The target is a bacterial RidA family protein, or one domain of it: MKVLPYSPYILKGNILFISGQLGINENNEIVSDDATEQFKQALKNLNNILLSTGFSKEDIVKTTIFITDESYFSQINEEFSKFFDNHKPTRTTIIVKALPKSAKVEIEAIAIK

The starting binder is a nanobody (VHH): EVQLVESGGGLVQAGGSLRLSCAASGSRSIVYARRWYRQAPGKQRELVASIFLDGRIEYVDSVKGRFTISRDNAENTLYLQMNSLKPEDTAVYYCWDIYSGNVFKEYWGQGTQVTVSS

The predicted pose of the binder on its target:
């Protein structure tokens, strides 16, 4: 296993910084060619970091979403809404040329208790 | 692969005590959080107590002062000391760990039954 030069999260006081999450499985493989399925997995990976630190979805105040094609926007919004339910964190969505591992979507977040 | 096995459940009268244990086995060593959950018949599974990598401990309000979560890292064992038990504590109790690899992954035990009689 290669040691990475960054942390999956940093908890500083009551502020949790969460590194960008891709739709990867435990074998470091992109789970699907479909952007929506990648995003669902990225959200699951994000949620597991929240669980590992004692934070919840409702503690997320800022999200940044990276997508490689604007055509994903509608489905990304649908899954984002399902994940957060009645909570509406702030959000930036950016269309980028490419993402690591040829991913179609990535999400990072900041949570505060 | 990580495996979690709970023990220590049983039948006890109200006011009594039980100590639950959860033995963890597998090749992974770093546990970011360990928890006890419980599920009463017809109810959703609820969090009971958490112990985090940094040593923070959290309890649900209904068990504060009665239950104590602890761990033995040398034996990879999580404990829940349950004192002053009430019939409302009747449930299947589950051990839960979360490990980090390429992703963070949660693991569940099979559960152990705790029954508190009036």
């Amino acid at each position: 296993m290669k040691v990475l030069p960054y942390s999956p999260y940093i908890l500083k006081g009551n502020i949790l910084f969460i590194s960008g999450q891709l739709g990867i499985n435990e074998n470091n493989e992109i789970v699907s060619d479909d952007a929506t399925e990648q995003f669902k997995q990225a959200l699951k990976n994000l949620n597991n970091i929240l669980l590992s630190t004692g934070f919840s979805k409702e503690d997320i105040v800022k999200t940044t979403i990276f997508i490689t094609d604007e055509s994903y926007f509608s489905q990304i919004n649908e899954e984002f809404s399902k994940f957060f339910d009645n909570h509406k964190p702030t959000r930036t969505t950016i269309i980028v040329k490419a993402l690591p591992k040829s991913a179609k979507v990535e999400i990072e977040a900041i949570a505060i208790k | 692969e990580v495996q979690l096995v709970e023990s220590g459940g049983g039948l006890v009268q109200a006011g009594g005590s039980l100590r639950l244990s959860c033995a963890a086995s597998g090749s992974r060593s770093i546990v970011y959080a360990r928890r006890w959950y419980r599920q009463a018949p017809g109810k959703q599974r609820e969090l009971v107590a958490s112990i985090f990598l940094d040593g923070r401990i959290e309890y649900v309000d209904s068990v504060k002062g009665r239950f104590t979560i602890s761990r033995d890292n040398a034996e990879n064992t999580l404990y829940l000391q349950m004192n002053s038990l009430k019939p409302e504590d009747t449930a299947v109790y589950y051990c839960w760990d979360i490990y980090s690899g390429n992703v963070f992954k949660e693991y569940w035990g099979q559960g152990t039954q705790v029954t508190v009689s009036s």

The site centers on a target helix bearing Asn48, Leu51, Ser52 and Thr53, together with Pro8, Tyr9 and the loop from Ile24 to Asn28. The binder's CDR1 meets the helix and Tyr9, CDR2 covers the helix end and reaches target Lys113, and CDR3 extends from the helix to the loop.

All structures and effects are computed rather than measured, with each effect reflecting how a structure prediction model rates the interface. Numbering is sequential along each chain and follows no antibody scheme. Replacements are always in the binder, and each variant is built from and compared with the reference, the best design so far.

## Variant 1

Ala33Ser and Phe52Leu alter residues that lie against target Ser52, with Phe52 also covering Thr53 and Gly54. The variant scores far below the reference. No reliable pose emerges, so the added polarity and the lost ring both remain possible causes.

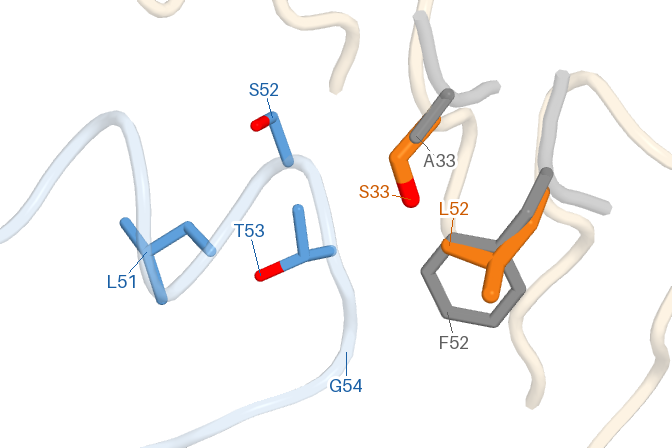
Phe52Leu and Ala33Ser near target Leu51 to Gly54, with old side chains gray, new ones orange and target residues blue. The close-ups each come from a single predicted structure, whose polar contacts are dashed; a bond that most other predictions lack is treated as absent in the text.

## Variant 2

Asn102Tyr replaces a CDR3 residue that touches target Glu26 and Asn28 and hydrogen-bonds to the Glu26 backbone. Predicted affinity rises, and this variant becomes the reference. The tyrosine gives up the hydrogen bond but extends its packing to target Met1 and Asn27, suggesting that broader coverage outweighs the lost bond.

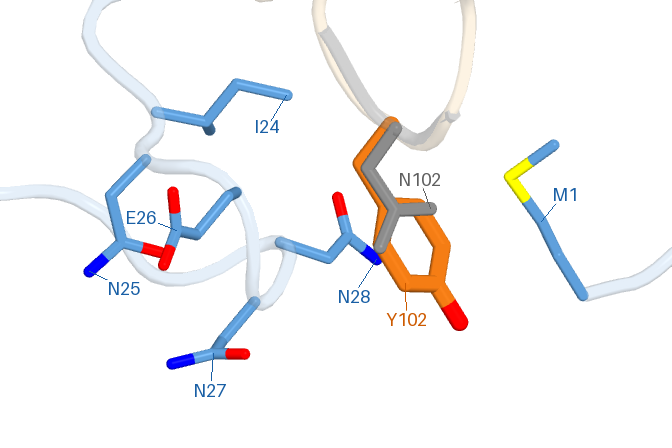
Asn102Tyr with target Met1 and Ile24 to Asn28.

## Variant 3

Tyr32Asp changes the residue resting on target Tyr9, and Ile98Pro the one against target Asn48 and Ser52. Computed binding goes down sharply, and the binder cannot be placed with confidence. Aspartate may sacrifice aromatic packing, while proline may distort CDR3.

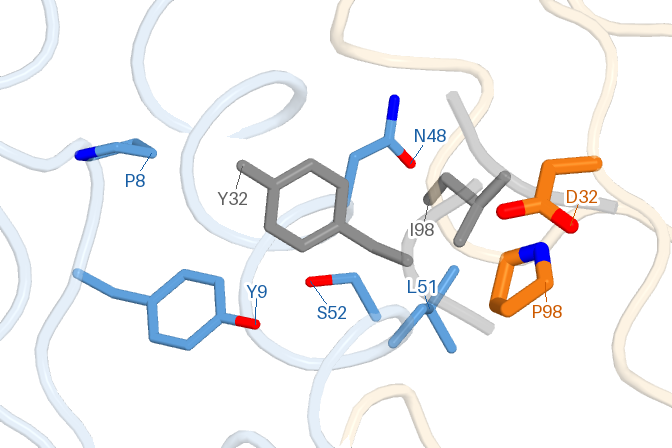
Tyr32Asp and Ile98Pro, laid onto the reference pose, near target Tyr9, Asn48 and Ser52.

## Variant 4

Tyr102Thr is paired with Phe104Ser. Tyr102 covers the target loop and Met1, while Phe104 sits among target Pro8, Tyr9, Asn48, Ile49 and Ser52. The pair is predicted to destabilize the complex greatly. Thr102 packs only against target Asn28, and Ser104 retains just a backbone hydrogen bond to target Asn48. Lost ring packing is the likely cause, although binder Tyr32 gains contact with target Ser52.

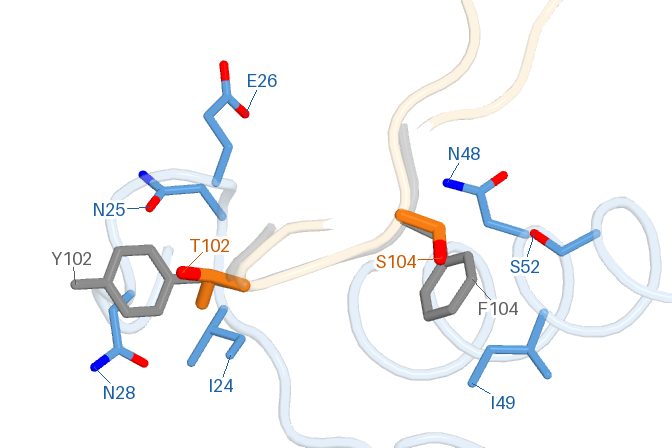
Tyr102Thr and Phe104Ser with target Glu26, Asn28, Asn48, Ile49 and Ser52.

## Variant 5

Arg56Phe replaces a hydrogen-bond donor to the target Thr53 backbone, and Val103Gln a residue nestled against target Ile24, Asn25, Glu26 and Asn45. Predicted affinity falls steeply, with no dependable pose. Phenylalanine cannot make the arginine's bond, and glutamine may be too long and polar for the valine's niche.

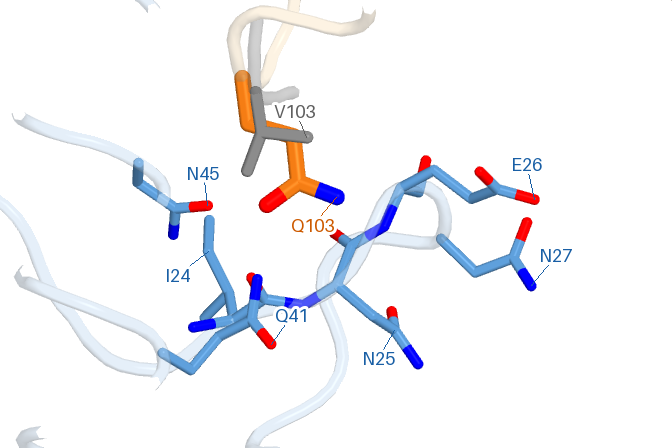
Val103Gln, laid onto the reference pose, near target Ile24 to Asn27, Gln41 and Asn45.

## Variant 6

Ala33Ser and Ile98Trp change residues that both touch target Ser52, with Ile98 also meeting Asn48. Together they are expected to hurt severely. The binder's placement is uncertain, but tryptophan may be too bulky to fit against the helix.

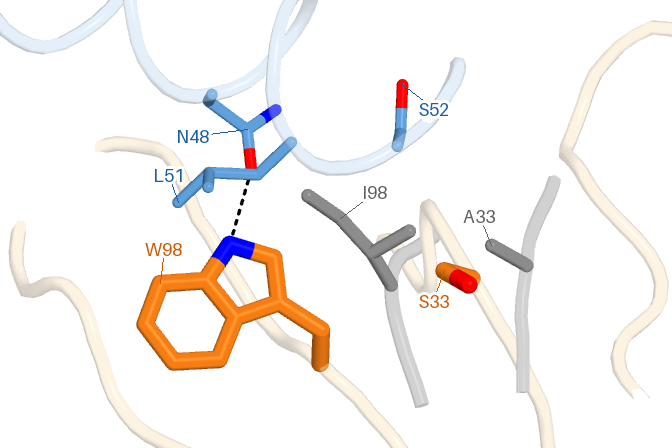
Ile98Trp and Ala33Ser with target Asn48, Leu51 and Ser52.

## Variant 7

Ser100Lys and Glu106Gln alter peripheral residues: Ser100 grazes target Met1, and Glu106 brushes target Asn48 and Leu51. Computed binding goes up, and both replacements are carried forward. Lys100 lies against target Pro8, and Gln106 hydrogen-bonds to target Asn48. The long lysine chain, the amide's ability to donate a hydrogen bond, or both could account for the gain.

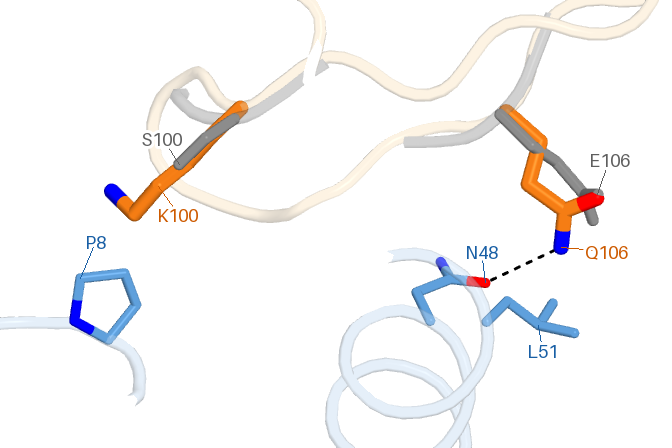
Glu106Gln and Ser100Lys with target Pro8, Asn48 and Leu51.

## Variant 8

Tyr32Lys and Ala33Ser replace CDR1 neighbors that contact target Tyr9 and Ser52, respectively. This design scores far below the reference. Ser33 still meets Ser52, but Lys32 leaves Tyr9 and only skims Ser52. The lost aromatic contact is a plausible cause, though the serine may contribute.

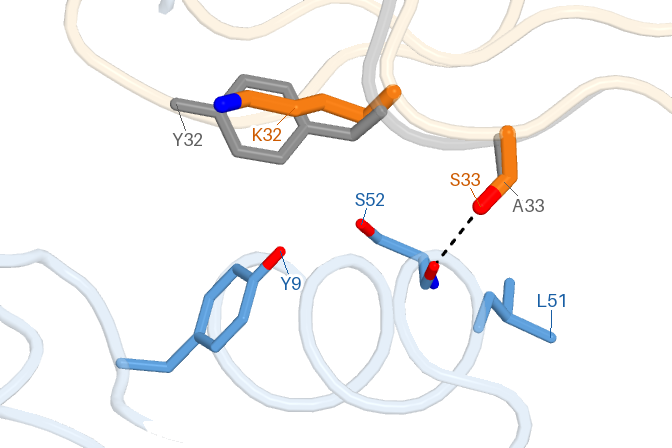
Tyr32Lys and Ala33Ser with target Tyr9, Leu51 and Ser52.

## Variant 9

Phe52Thr changes the ring over target Ser52 to Gly54, and Val103Leu the residue between the target loop and Asn45. Predicted affinity falls by a large margin. Thr52 hardly reaches the helix end, and Leu103 loses Asn45. New hydrogen bonds form to the loop, but binder Tyr32, Arg35 and Lys100 lose their interactions with target Tyr9, Leu51 and Pro8, suggesting an unfavorable shift of the binder.

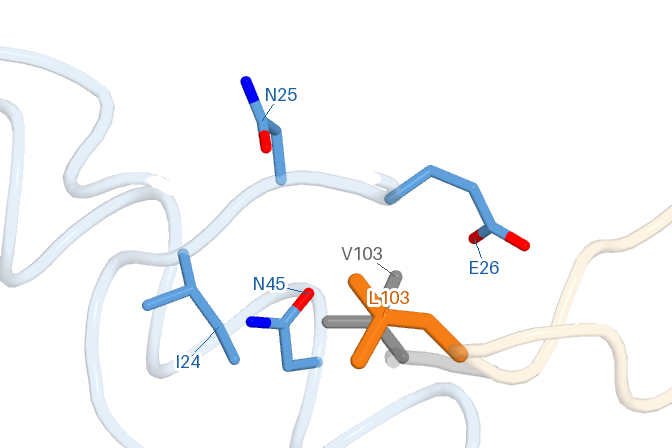
Val103Leu with target Ile24, Asn25, Glu26 and Asn45.

## Variant 10

Tyr102Leu alone replaces the ring lying on target Glu26, Asn27 and Asn28. Computed binding goes down. Leucine reaches the same residues, but binder Val103 and Phe104 lose packing against target Asn45 and Asn48, respectively. A flat ring may seat this stretch of CDR3 better than a branched chain.

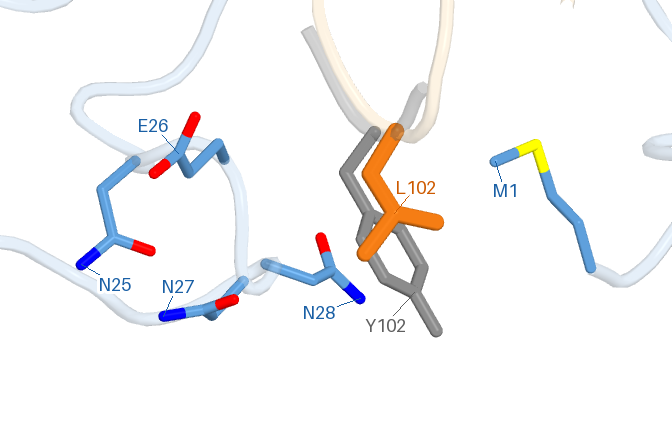
Tyr102Leu with target Met1 and Asn25 to Asn28.

## Variant 11

Arg35Asn shortens a hydrogen-bond donor to the target Leu51 backbone, while Phe104Tyr adds a hydroxyl to the ring between target Tyr9 and the helix. The combination is predicted to destabilize the complex strongly, and no trustworthy pose results. Asparagine may fall short of Leu51, and the hydroxyl may fit poorly.

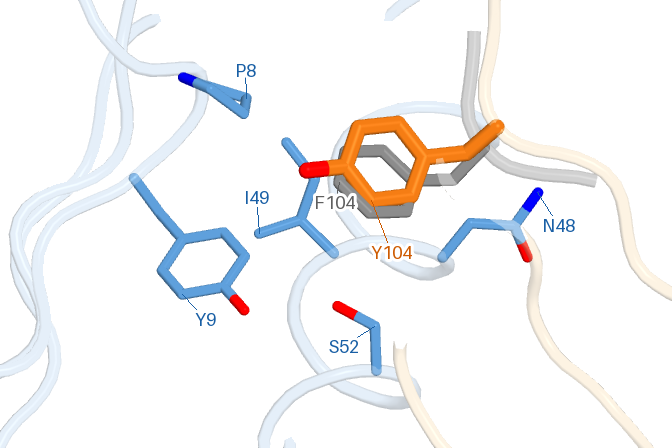
Phe104Tyr, laid onto the reference pose, among target Pro8, Tyr9, Asn48, Ile49 and Ser52.

## Variant 12

Ala33Leu enlarges the side chain facing target Ser52. On its own, it scores far below the reference. Leucine keeps that contact, but binder Arg35 loses its bond to target Leu51, and binder Glu58 its salt bridge with target Lys113. The extra bulk probably props the surfaces apart.

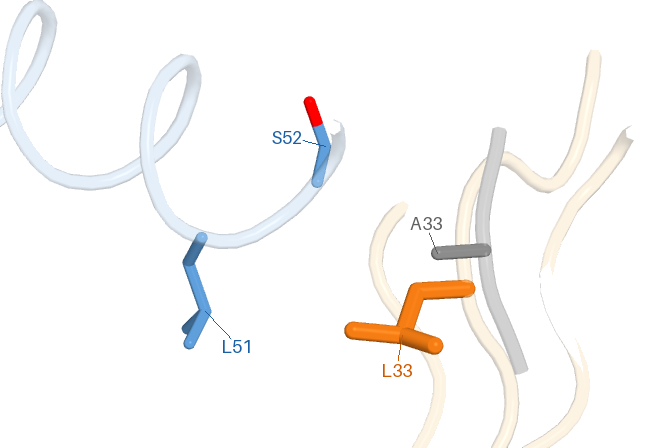
Ala33Leu with target Leu51 and Ser52.

## Variant 13

Ser29Leu in CDR1 and Tyr99Arg in CDR3 replace residues with no consistent target contact. Predicted affinity rises, and both join the reference. Neither new residue engages the target steadily, although binder Gln106 now packs against target Leu51. The effect may be indirect, and the contacts do not establish its cause.

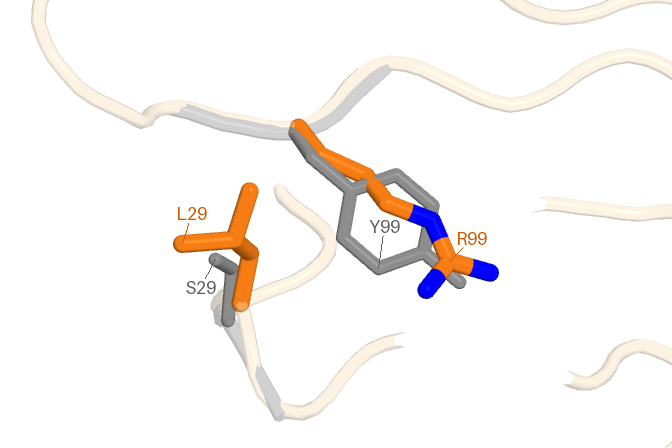
Ser29Leu and Tyr99Arg, with no target residue close enough to draw.

## Variant 14

Phe104Tyr, now alone, modifies the ring surrounded by target Pro8, Tyr9, Asn48, Ile49 and Ser52. It is expected to hurt binding. The contacts are unchanged and so offer no explanation, but placing a hydroxyl in this partly nonpolar pocket may carry a desolvation cost.

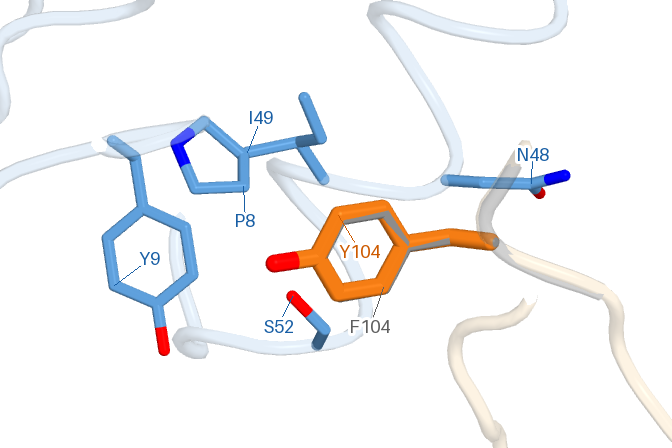
Phe104Tyr with target Pro8, Tyr9, Asn48, Ile49 and Ser52.

## Variant 15

Ala33Ser, at the contact with target Ser52, accompanies Ile98Val, which trims a side chain spanning target Asn48 and Ser52. The variant scores below the reference. Both residues still meet Ser52, but valine appears too short to reach Asn48. Because Ala33Ser never occurs alone, its share is unknown.

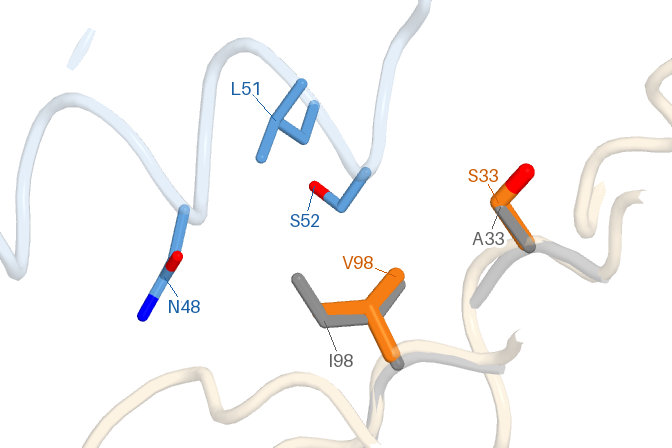
Ile98Val and Ala33Ser with target Asn48, Leu51 and Ser52.

## Variant 16

Leu53Ile changes a residue without a stable target contact, and Tyr102Phe removes the hydroxyl from the ring on target Met1 and Glu26 to Asn28. Computed binding is essentially unchanged, and the reference stands. Ile53 grazes target Tyr9, while Phe102 keeps the tyrosine's contacts, suggesting that the hydroxyl is dispensable.

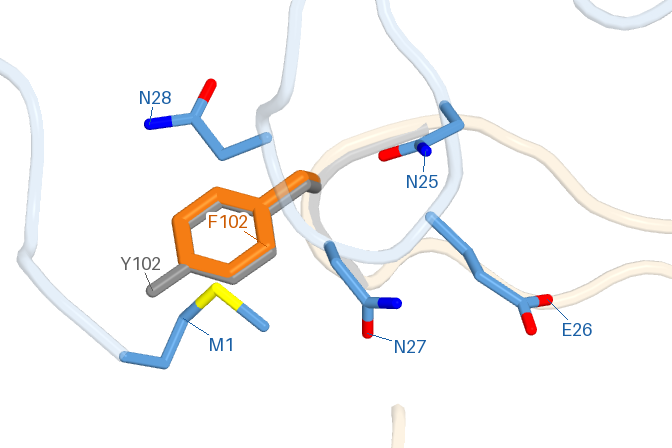
Tyr102Phe with target Met1 and Asn25 to Asn28.

## Variant 17

Gly101Thr adds a side chain where the binder brushes target Met1, and Phe104Asn replaces the ring between target Pro8, Tyr9 and the helix. Predicted affinity falls sharply. Thr101 remains marginal, while Asn104 keeps the backbone bond to target Asn48 and adds a hydrogen bond to target Ser52. The ring's packing disappears and nearby contacts rearrange, which probably outweighs the new bond, though losing glycine's flexibility may also matter.

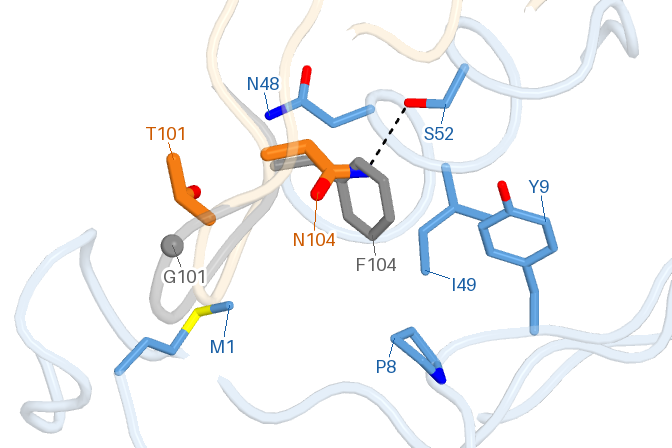
Phe104Asn and Gly101Thr with target Met1, Pro8, Tyr9, Asn48, Ile49 and Ser52.

## Final design and target preferences

The best design overall is variant 13: EVQLVESGGGLVQAGGSLRLSCAASGSRLIVYARRWYRQAPGKQRELVASIFLDGRIEYVDSVKGRFTISRDNAENTLYLQMNSLKPEDTAVYYCWDIRKGYVFKQYWGQGTQVTVSS

It carries Ser29Leu, Tyr99Arg, Ser100Lys, Asn102Tyr and Glu106Gln, scores far above the starting nanobody, and has a confidently predicted interface.

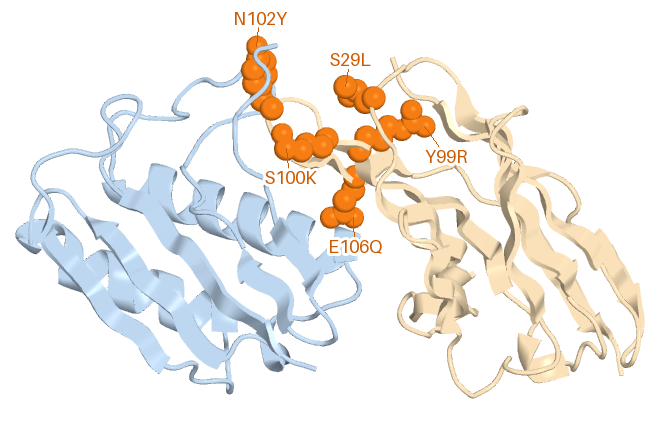
The final complex, with the target pale blue, the binder pale orange and side chains that differ from the start as orange spheres.

The predictions favor aromatic packing from CDR3: phenylalanine at binder position 104, between target Tyr9 and the helix, and tyrosine or probably phenylalanine at 102, across the target loop. Against target Ser52, they favor a small residue at binder position 33, with alanine the best supported. Binder Lys100 and Gln106 are favored as a pair at the rim, as are Leu29 and Arg99 outside the steady contacts.

Evidence from paired replacements only also supports keeping binder Tyr32 and Phe52 aromatic, Ile98 and Val103 branched and nonpolar, and Arg35 and Arg56 able to donate hydrogen bonds to the target backbone. Binder Trp96 on target Leu51 is untested, as are the salt bridges from binder Glu58 and Lys105 to target Lys113 and Glu26.

The predictions disfavor bulk at binder position 33, leucine at 102 and tyrosine at 104. They also disfavor every combination tried that trades an interface ring for a small polar side chain, even when new hydrogen bonds form.